User: The target is the DUF3240 domain-containing protein from Stenotrophomonas pictorum.

Target sequence: MMPRVRLCLTFPRSLEATISDVLIAAPGLPGFTLISVEGHGGDFVNASTAERVRGRMDQRVLWMLVDQEKHQQVLALLRATVVSNLVHWWLEPVLDGGQLA

Starting nanobody, numbered sequentially along the chain: QVQLQESGGGLVQAGGSLRLSCAASGSTVNFPLEGWYRQAPGKQRELVAVIGDTGPNYADSVKGRFTISRDNAKNTVYLQMDSLRPEDTAVYYCNAMVLPGGPSHYWGQGTQVTVSS

Predicted complex (target, then binder):
């Protein structure tokens, strides 16, 4: 039995449609949560003009609760579609979880 | 109405090789993502290999043994399976993903691969 993890991704707004479309279309994946966030404290080398004017980055956080080995399938799909050093990922352990009913 | 047709499955001894084919017909034939999934009895369907704009990617359990490729002239995706093991025994399914604006994906009917020890 593989432990469950939360797979987390961060990426700029410009990649939202591509990443979301792949994960929605992919067979056998659980749903995901997508959050709009502001990035602070980094450099703006890859920032849009609007981001440079506001001094903050339009970022997205996406997470998915999966069995640990399943996260590799998600990464394989994304790596086949997106070549970008702007996508960061990590795993967080999940101690317990379930449907309330 | 896209149709996917798998072929090439069968019975093989451990250490042997098989080549699966998936021919697509029936519409615009360039899919952004195509791949192979497998399902063993009592297990969930899992990704084996996928090929897209940035090239192929593989499940860890098959890296170095399986190779996915695409022949656009034939509208066919292949899975070369070498060094087969009994744990590779499963029904293998071809999948083509549509992004966006239509059905999310198409499946073939599946082809049985059985690896005897």
């Amino acid at each position: 039995m593989m432990p469950r993890v939360r797979l987390c991704l961060t990426f700029p707004r410009s990649l939202e449609a591509t990443i979301s479309d792949v994960l929605i279309a992919a067979p056998g994946l659980p749903g995901f949560t997508l959050i709009s966030v502001e990035g602070h404290g980094g450099d703006f080398v890859n920032a849009s003009t609007a981001e440079r004017v506001r001094g903050r980055m339009d970022q997205r956080v996406l997470w998915m609760l999966v069995d640990q080995e399943k996260h590799q399938q998600v990464l394989a799909l994304l790596r086949a579609t997106v070549v970008s050093n702007l996508v960061h990922w990590w795993l967080e352990p999940v101690l317990d979880g379930g449907q309330l009913a | 109405q896209v149709q996917l047709q798998e072929s090439g499955g069968g019975l093989v001894q451990a250490g042997g090789s098989l080549r699966l084919s998936c021919a697509a017909s029936g519409s615009t034939v360039n899919f952004p993502l195509e791949g192979w999934y497998r399902q063993a009895p009592g297990k969930q369907r899992e990704l084996v290999a996928v090929i897209g704009d940035t090239g192929p990617n593989y499940a860890d359990s098959v890296k170095g043994r399986f190779t996915i490729s695409r022949d656009n002239a034939k509208n066919t995706v292949y899975l070369q399976m070498d060094s087969l093991r009994p744990e590779d025994t499963a029904v293998y399914y071809c999948n083509a993903m549509v992004l966006p604006g239509g059905p999310s994906h198409y499946w073939g009917q599946g082809t049985q691969v059985t690896v005897s020890s």

Expert: All structures and outcomes here are computed, and none rests on a binding measurement.

User: The first candidate changes the nanobody's CDR3, with S to R at position 104 and H to S at position 105. S104 rests against target A25, while H105 hydrogen-bonds to the A25 backbone and lies against P27. What happens?

Expert: Computed binding goes down, and no reliable pose emerges. Losing the histidine ring beside P27 may matter, but the two changes cannot be separated.

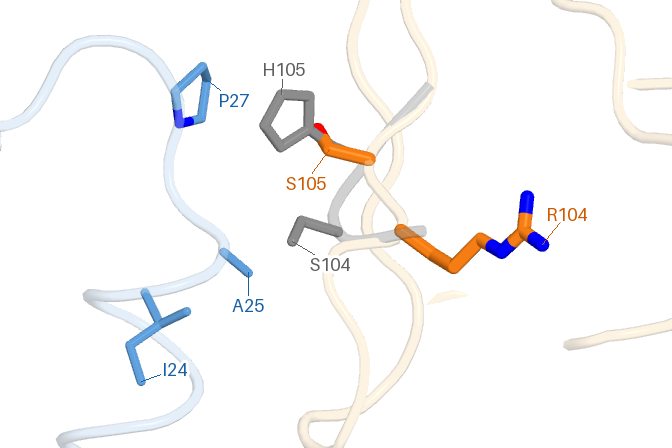
Positions 104 (S to R) and 105 (H to S) near target I24, A25 and P27, with old side chains gray, new ones orange and target residues blue. Here and below, any dashes link polar atoms that lie close in one sampled model; the description keeps to bonds found in a majority of the models.

User: What about D to Q at position 53 and T to I at position 54, in CDR2? Both residues make backbone hydrogen bonds with target A80. T54 also bonds to the R79 and T81 backbones and nestles against A80 through V83.

Expert: This candidate ranks lower, with an uncertain placement. Isoleucine cannot hydrogen-bond through its side chain, which may be a drawback beside exposed backbone, though Q53 could also be responsible.

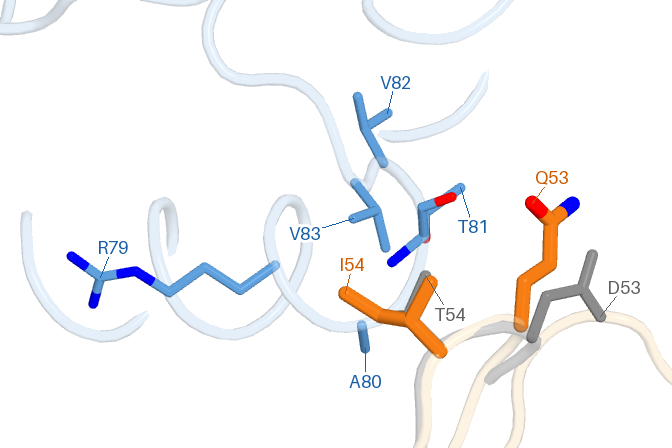
D to Q at position 53 and T to I at position 54, beside target R79 through V83.

User: And N to A at position 95, a CDR3 residue that only grazes target P27?

Expert: The change is predicted to be harmful and leaves no trustworthy pose. So light a contact hardly explains that; the asparagine may help support the loop.

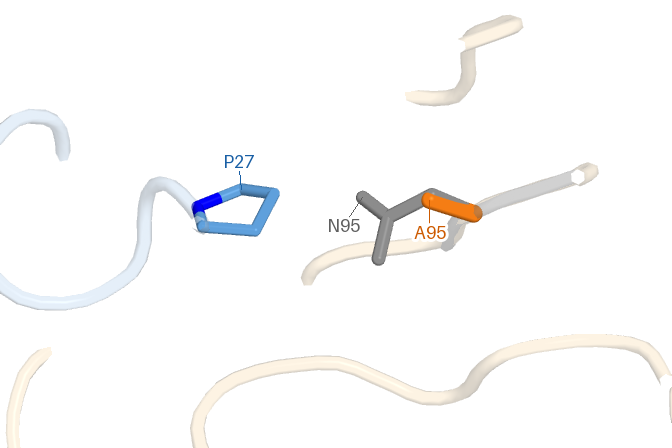
N to A at position 95, near target P27.

User: Suppose we combine L to I at position 33 with S to N at position 104. L33, in CDR1, sits against target V22, and S104 against A25.

Expert: This is expected to be a stronger binder, and it becomes the parent sequence. I33 keeps the hydrophobic contact with V22, while N104 only brushes A25. The contacts show no clear source for the gain.

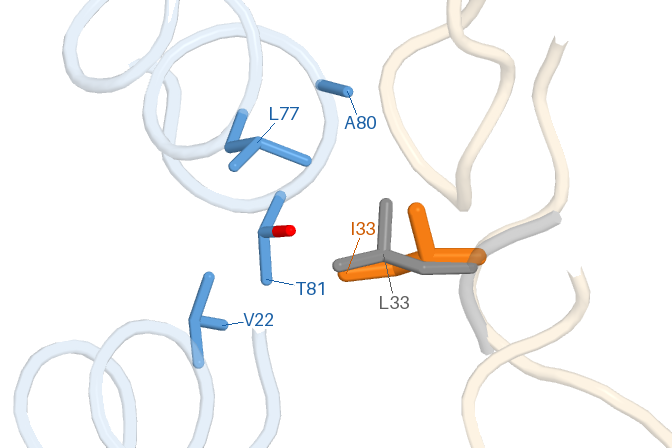
L to I at position 33, with target V22, L77, A80 and T81.

User: How about G to F at position 55 and H to I at position 105? G55 in CDR2 just reaches target A80, and H105 contacts A25 and P27.

Expert: Computed binding goes down, with no dependable pose. Phenylalanine may strain a turn that needs glycine's flexibility, or isoleucine may miss a polar contact with A25.

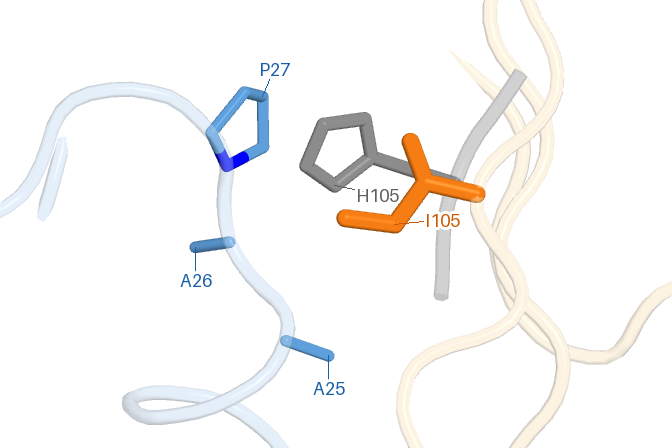
H to I at position 105, beside target A25, A26 and P27.

User: What does T to Q at position 54 do alone? In the parent sequence, T54 hydrogen-bonds to the backbone of target R79 and A80 and lies along A80 through V83.

Expert: It is predicted to be helpful and is carried forward. Q54 keeps the backbone-to-backbone bond with A80 and the packing, but gives up threonine's other hydrogen bonds. Nanobody I33 gains target T81 and M97 gains P27, while V50 loses A80. The longer, unbranched side chain may let the whole face settle more comfortably.

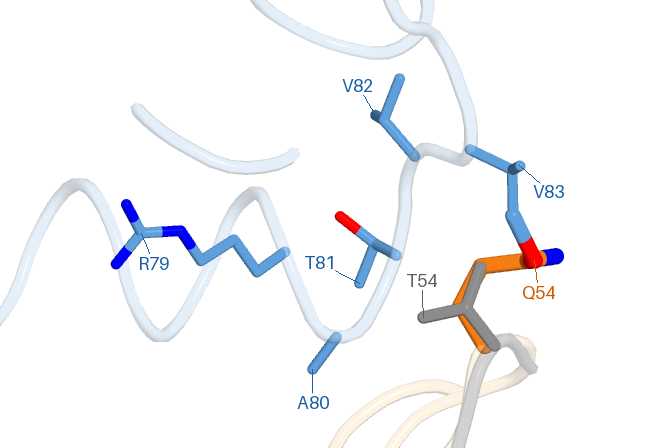
T to Q at position 54, alongside target R79 through V83.

User: Consider D to Y at position 53 with L to D at position 99. D53 pairs its backbone with target A80, and L99 in CDR3 leans on D21 and V22.

Expert: The candidate ranks much lower and cannot be placed with confidence. D99 would put a negative charge beside target D21 and remove a hydrophobic partner for V22. That is a plausible cause, although bulky Y53 may contribute.

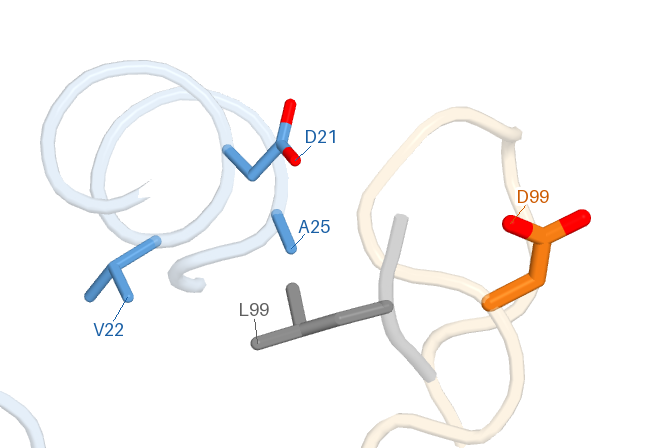
L to D at position 99, near target D21, V22 and A25.

User: What about I to L at position 51 and G to K at position 52? Both CDR2 residues have only a faint contact with target A80.

Expert: A far weaker binder is expected, with no reliable pose. Lysine may not fit where glycine lets CDR2 approach the target helix, but L51's share is unknown.

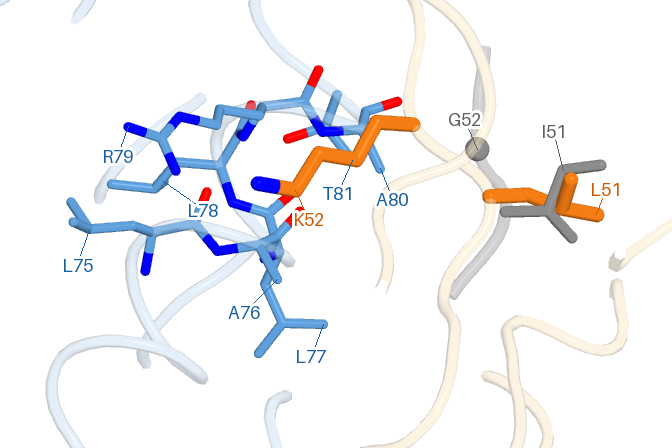
I to L at position 51 and G to K at position 52, facing target L75 through T81.

User: And Q to I at position 54 with V to M at position 98? Q54 bonds to the target's A80 backbone and covers A80 through V83; V98 in CDR3 skims A25.

Expert: Computed binding goes down sharply, and the pose is uncertain. Isoleucine at 54 again appears in a lower-ranked pair, hinting that this site prefers a polar side chain, though M98 may be involved.

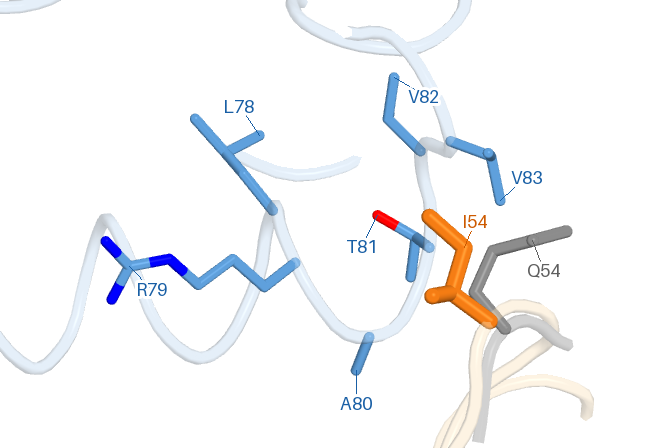
Q to I at position 54, beside target L78 through V83.

User: How do N to Y at position 57 and N to W at position 95 fare? N57 in CDR2 lies against target A76 and R79, and N95 now against P27.

Expert: They are predicted to be harmless, without clear benefit, so the parent sequence stays. Y57 keeps its neighbors and adds a hydrogen bond to R79, while W95 touches both P27 and L77. Nanobody I33, Y37 and L47 gain contacts too, but D60 loses its bond to target Q72, and M97 leaves A26 and P27. The rings seem to fit, with gains and losses cancelling.

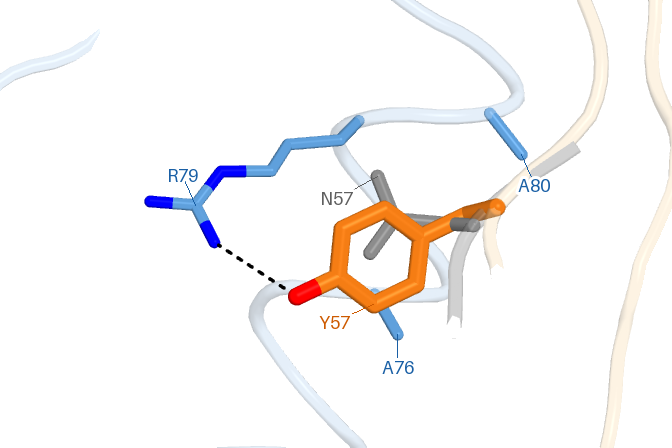
N to Y at position 57, with target A76, R79 and A80.

User: What about H to R at position 105 alone, replacing the residue that bonds to target A25 and rests on P27?

Expert: It is predicted to be very harmful, and no credible pose remains. A long, charged side chain probably suits this small, largely nonpolar patch poorly.

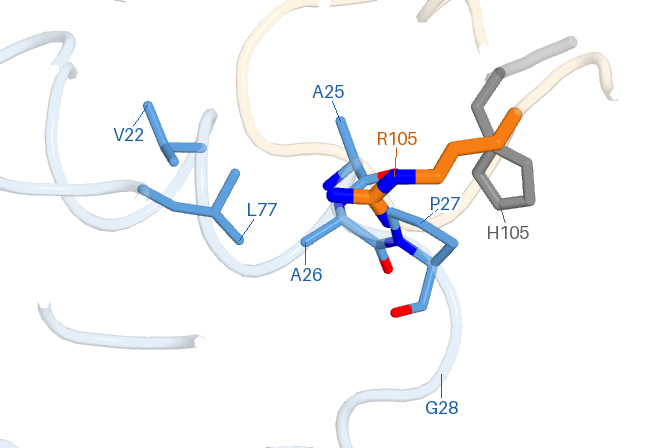
H to R at position 105, near target V22, A25 through G28, and L77.

User: Suppose CDR3 gets P to G at position 100 and N to R at position 104. P100 lightly touches target D21, and N104 lightly touches A25.

Expert: This candidate ranks higher and becomes the parent sequence. Both contacts stay faint, so they do not explain the gain. Glycine may let the loop relax, or arginine may offer a distant attraction to acidic D21.

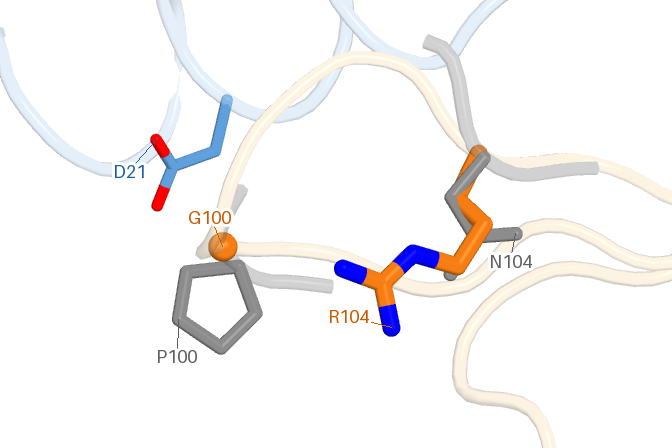
P to G at position 100 and N to R at position 104, with target D21.

User: And D to S at position 53 with H to S at position 105? D53 has its backbone bond to target A80, and H105 contacts A25 and P27.

Expert: Computed binding goes up, and both changes are kept. S53 holds the A80 bond and adds one to the T81 backbone. S105 still bonds to A25 but no longer touches P27. Nanobody L47 and G100 form backbone hydrogen bonds to target Q73 and D21, respectively, and P103 settles against D21. Small hydroxyl side chains may allow a closer approach. R104 and S105 ranked lower together in the starting nanobody, so their effect evidently depends on the surrounding sequence.

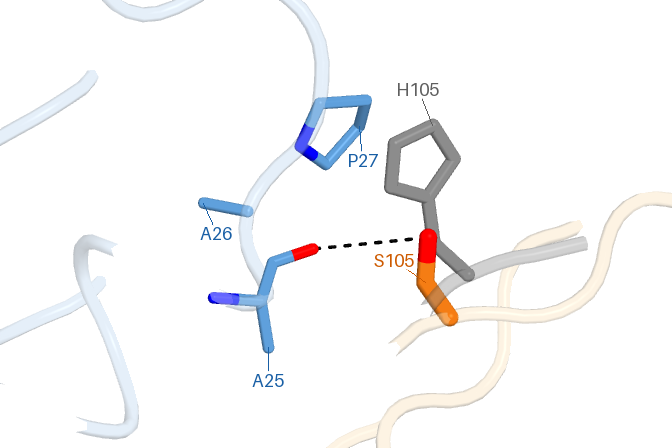
H to S at position 105, next to target A25, A26 and P27.

User: What about G to F at position 52 and N to M at position 95? G52 grazes target A80, and N95 sits against P27.

Expert: This is expected to be a much weaker binder, with no dependable placement. Position 95 accommodated tryptophan in another pair, so crowding at 52 seems the likelier cause, though neither change is isolated.

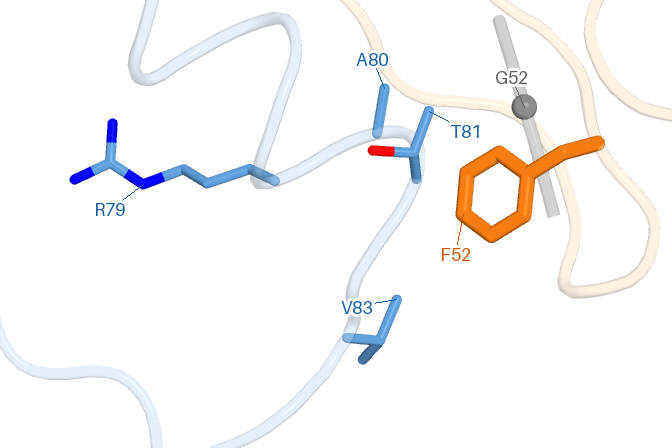
G to F at position 52, near target R79, A80, T81 and V83.

User: How does CDR1 respond to V to S at position 29 and I to L at position 33? V29 has no lasting target contact, while I33 touches V22 and T81.

Expert: The candidate ranks about level, and the parent sequence stands. S29 makes no steady contact either. L33 keeps V22 but loses T81, and nanobody L47 picks up target L77. Either hydrophobic isomer appears adequate at 33.

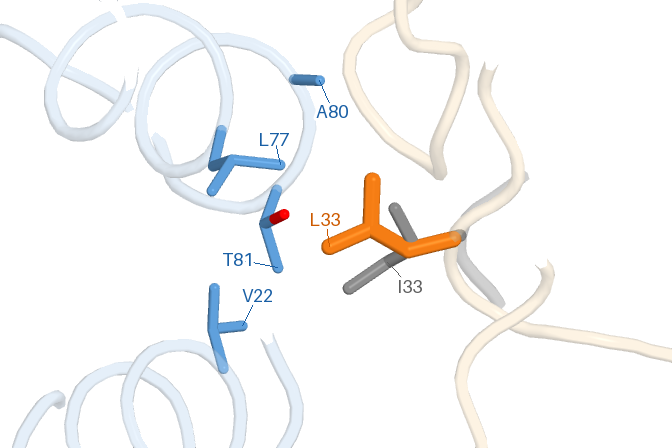
I to L at position 33, with target V22, L77, A80 and T81.

User: And P to Y at position 103, the CDR3 residue lying against target D21, I24 and A25?

Expert: That is predicted to be harmful. Y103 retains only I24, and the hydrogen bonds from nanobody L47, G100 and S105 to target Q73, D21 and A25 disappear. Proline's compact, rigid ring probably holds the loop in a shape that fits the helix.

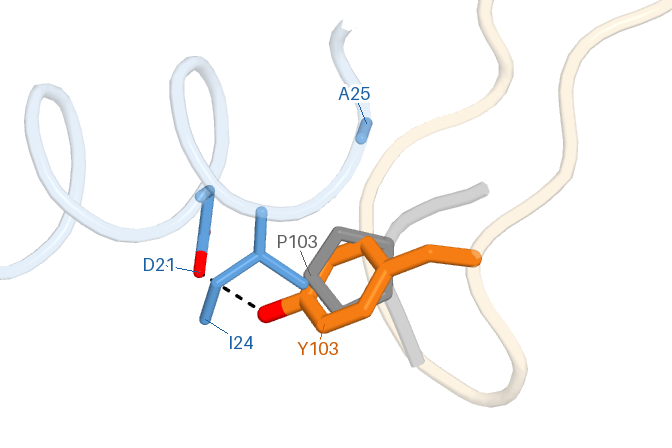
P to Y at position 103, beside target D21, I24 and A25.

User: What about P to K at position 32 with N to D at position 57? P32 in CDR1 has no steady target contact, and N57 rests on A76 and R79.

Expert: Computed binding goes down steeply, with no reliable pose. Aspartate might seem a natural partner for target R79, but any such benefit fails to show. Losing the proline could also reshape CDR1.

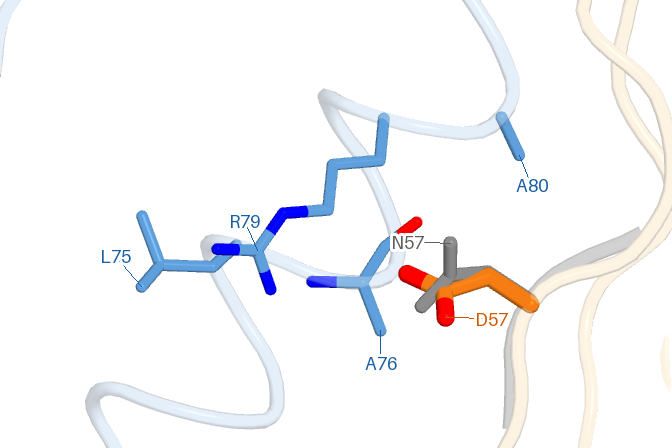
N to D at position 57, near target L75, A76, R79 and A80.

User: Suppose N to D at position 57, by target A76 and R79, comes with F to I at position 31, a CDR1 residue without lasting target contact.

Expert: This ranks far lower too, and its placement is uncertain. F31 may support the loop internally, but D57 is the shared change. Burying its charge against target A76 could be costly.

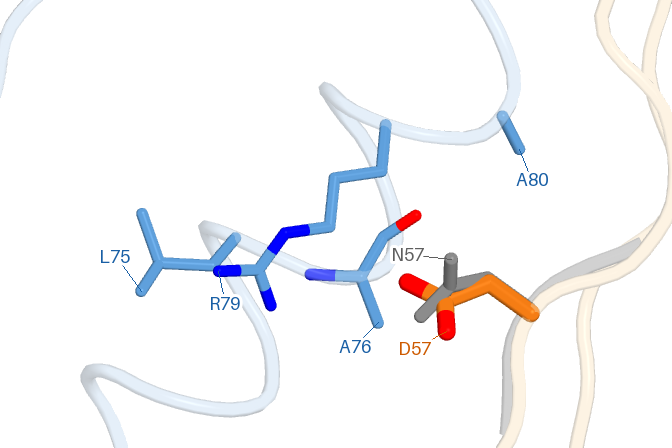
N to D at position 57, facing target L75, A76, R79 and A80.

User: And Q to F at position 54 with N to D at position 57? Q54 bonds to the target's A80 backbone and touches A80, T81 and V82; N57 touches A76 and R79.

Expert: The pair is predicted to be very harmful, leaving no trustworthy pose. F54 may be too bulky, but D57 accompanies a large drop with every partner, making it the main suspect even though it never appears alone.

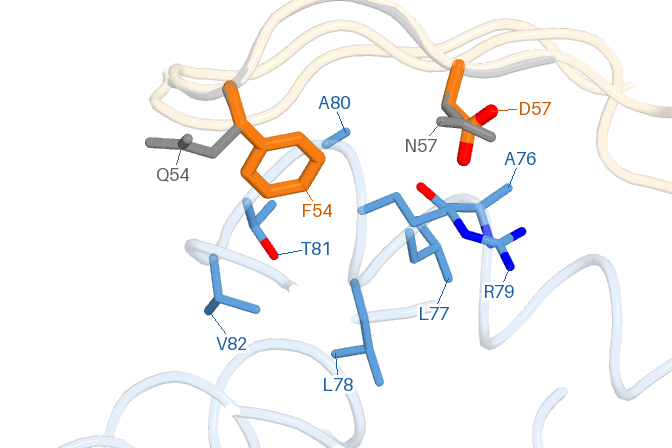
Q to F at position 54 and N to D at position 57, along target A76 through V82.

User: Which design ranks highest, and what does this target want from a binder?

Expert: The best design carries I33, S53, Q54, G100, R104 and S105. It ranks far higher than the starting nanobody, and its predicted interface is moderately confident.

Final sequence: QVQLQESGGGLVQAGGSLRLSCAASGSTVNFPIEGWYRQAPGKQRELVAVIGSQGPNYADSVKGRFTISRDNAKNTVYLQMDSLRPEDTAVYYCNAMVLGGGPRSYWGQGTQVTVSS

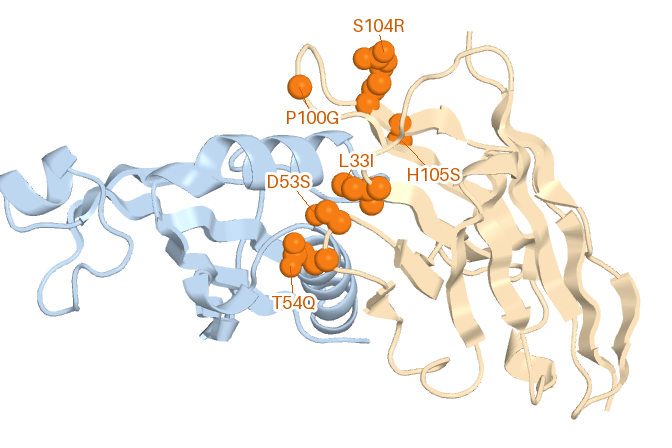
The final complex, with the target pale blue, the nanobody pale orange and side chains that differ from the start as orange spheres.

The predictions favor close packing and hydrogen bonds to the target's backbone across two patches. At target Q73 through V82, nanobody L47 and V50 supply hydrophobic contact, while CDR2 pairs with the A80 backbone. The favored residues there are small, polar serine at 53, glutamine at 54 and a neutral asparagine or tyrosine at 57, with glycines retained at 52 and 55.

At target D21 through P27, the predictions favor isoleucine or leucine at nanobody position 33 and leucine at 99 against V22. Proline at 103 fits the helix, and serine at 105 bonds to the A25 backbone, with G100 and R104 alongside. Nanobody M97 covers target A25 and A26, while Y37, N95 and W107 meet P27.

The clearest changes to avoid, each predicted to be harmful alone, are arginine at 105, tyrosine at 103 and alanine at 95. With less certainty, because they appear only in pairs, the predictions also disfavor aspartate at 57 or 99, large side chains at 52 or 55, and hydrophobic replacements at 54.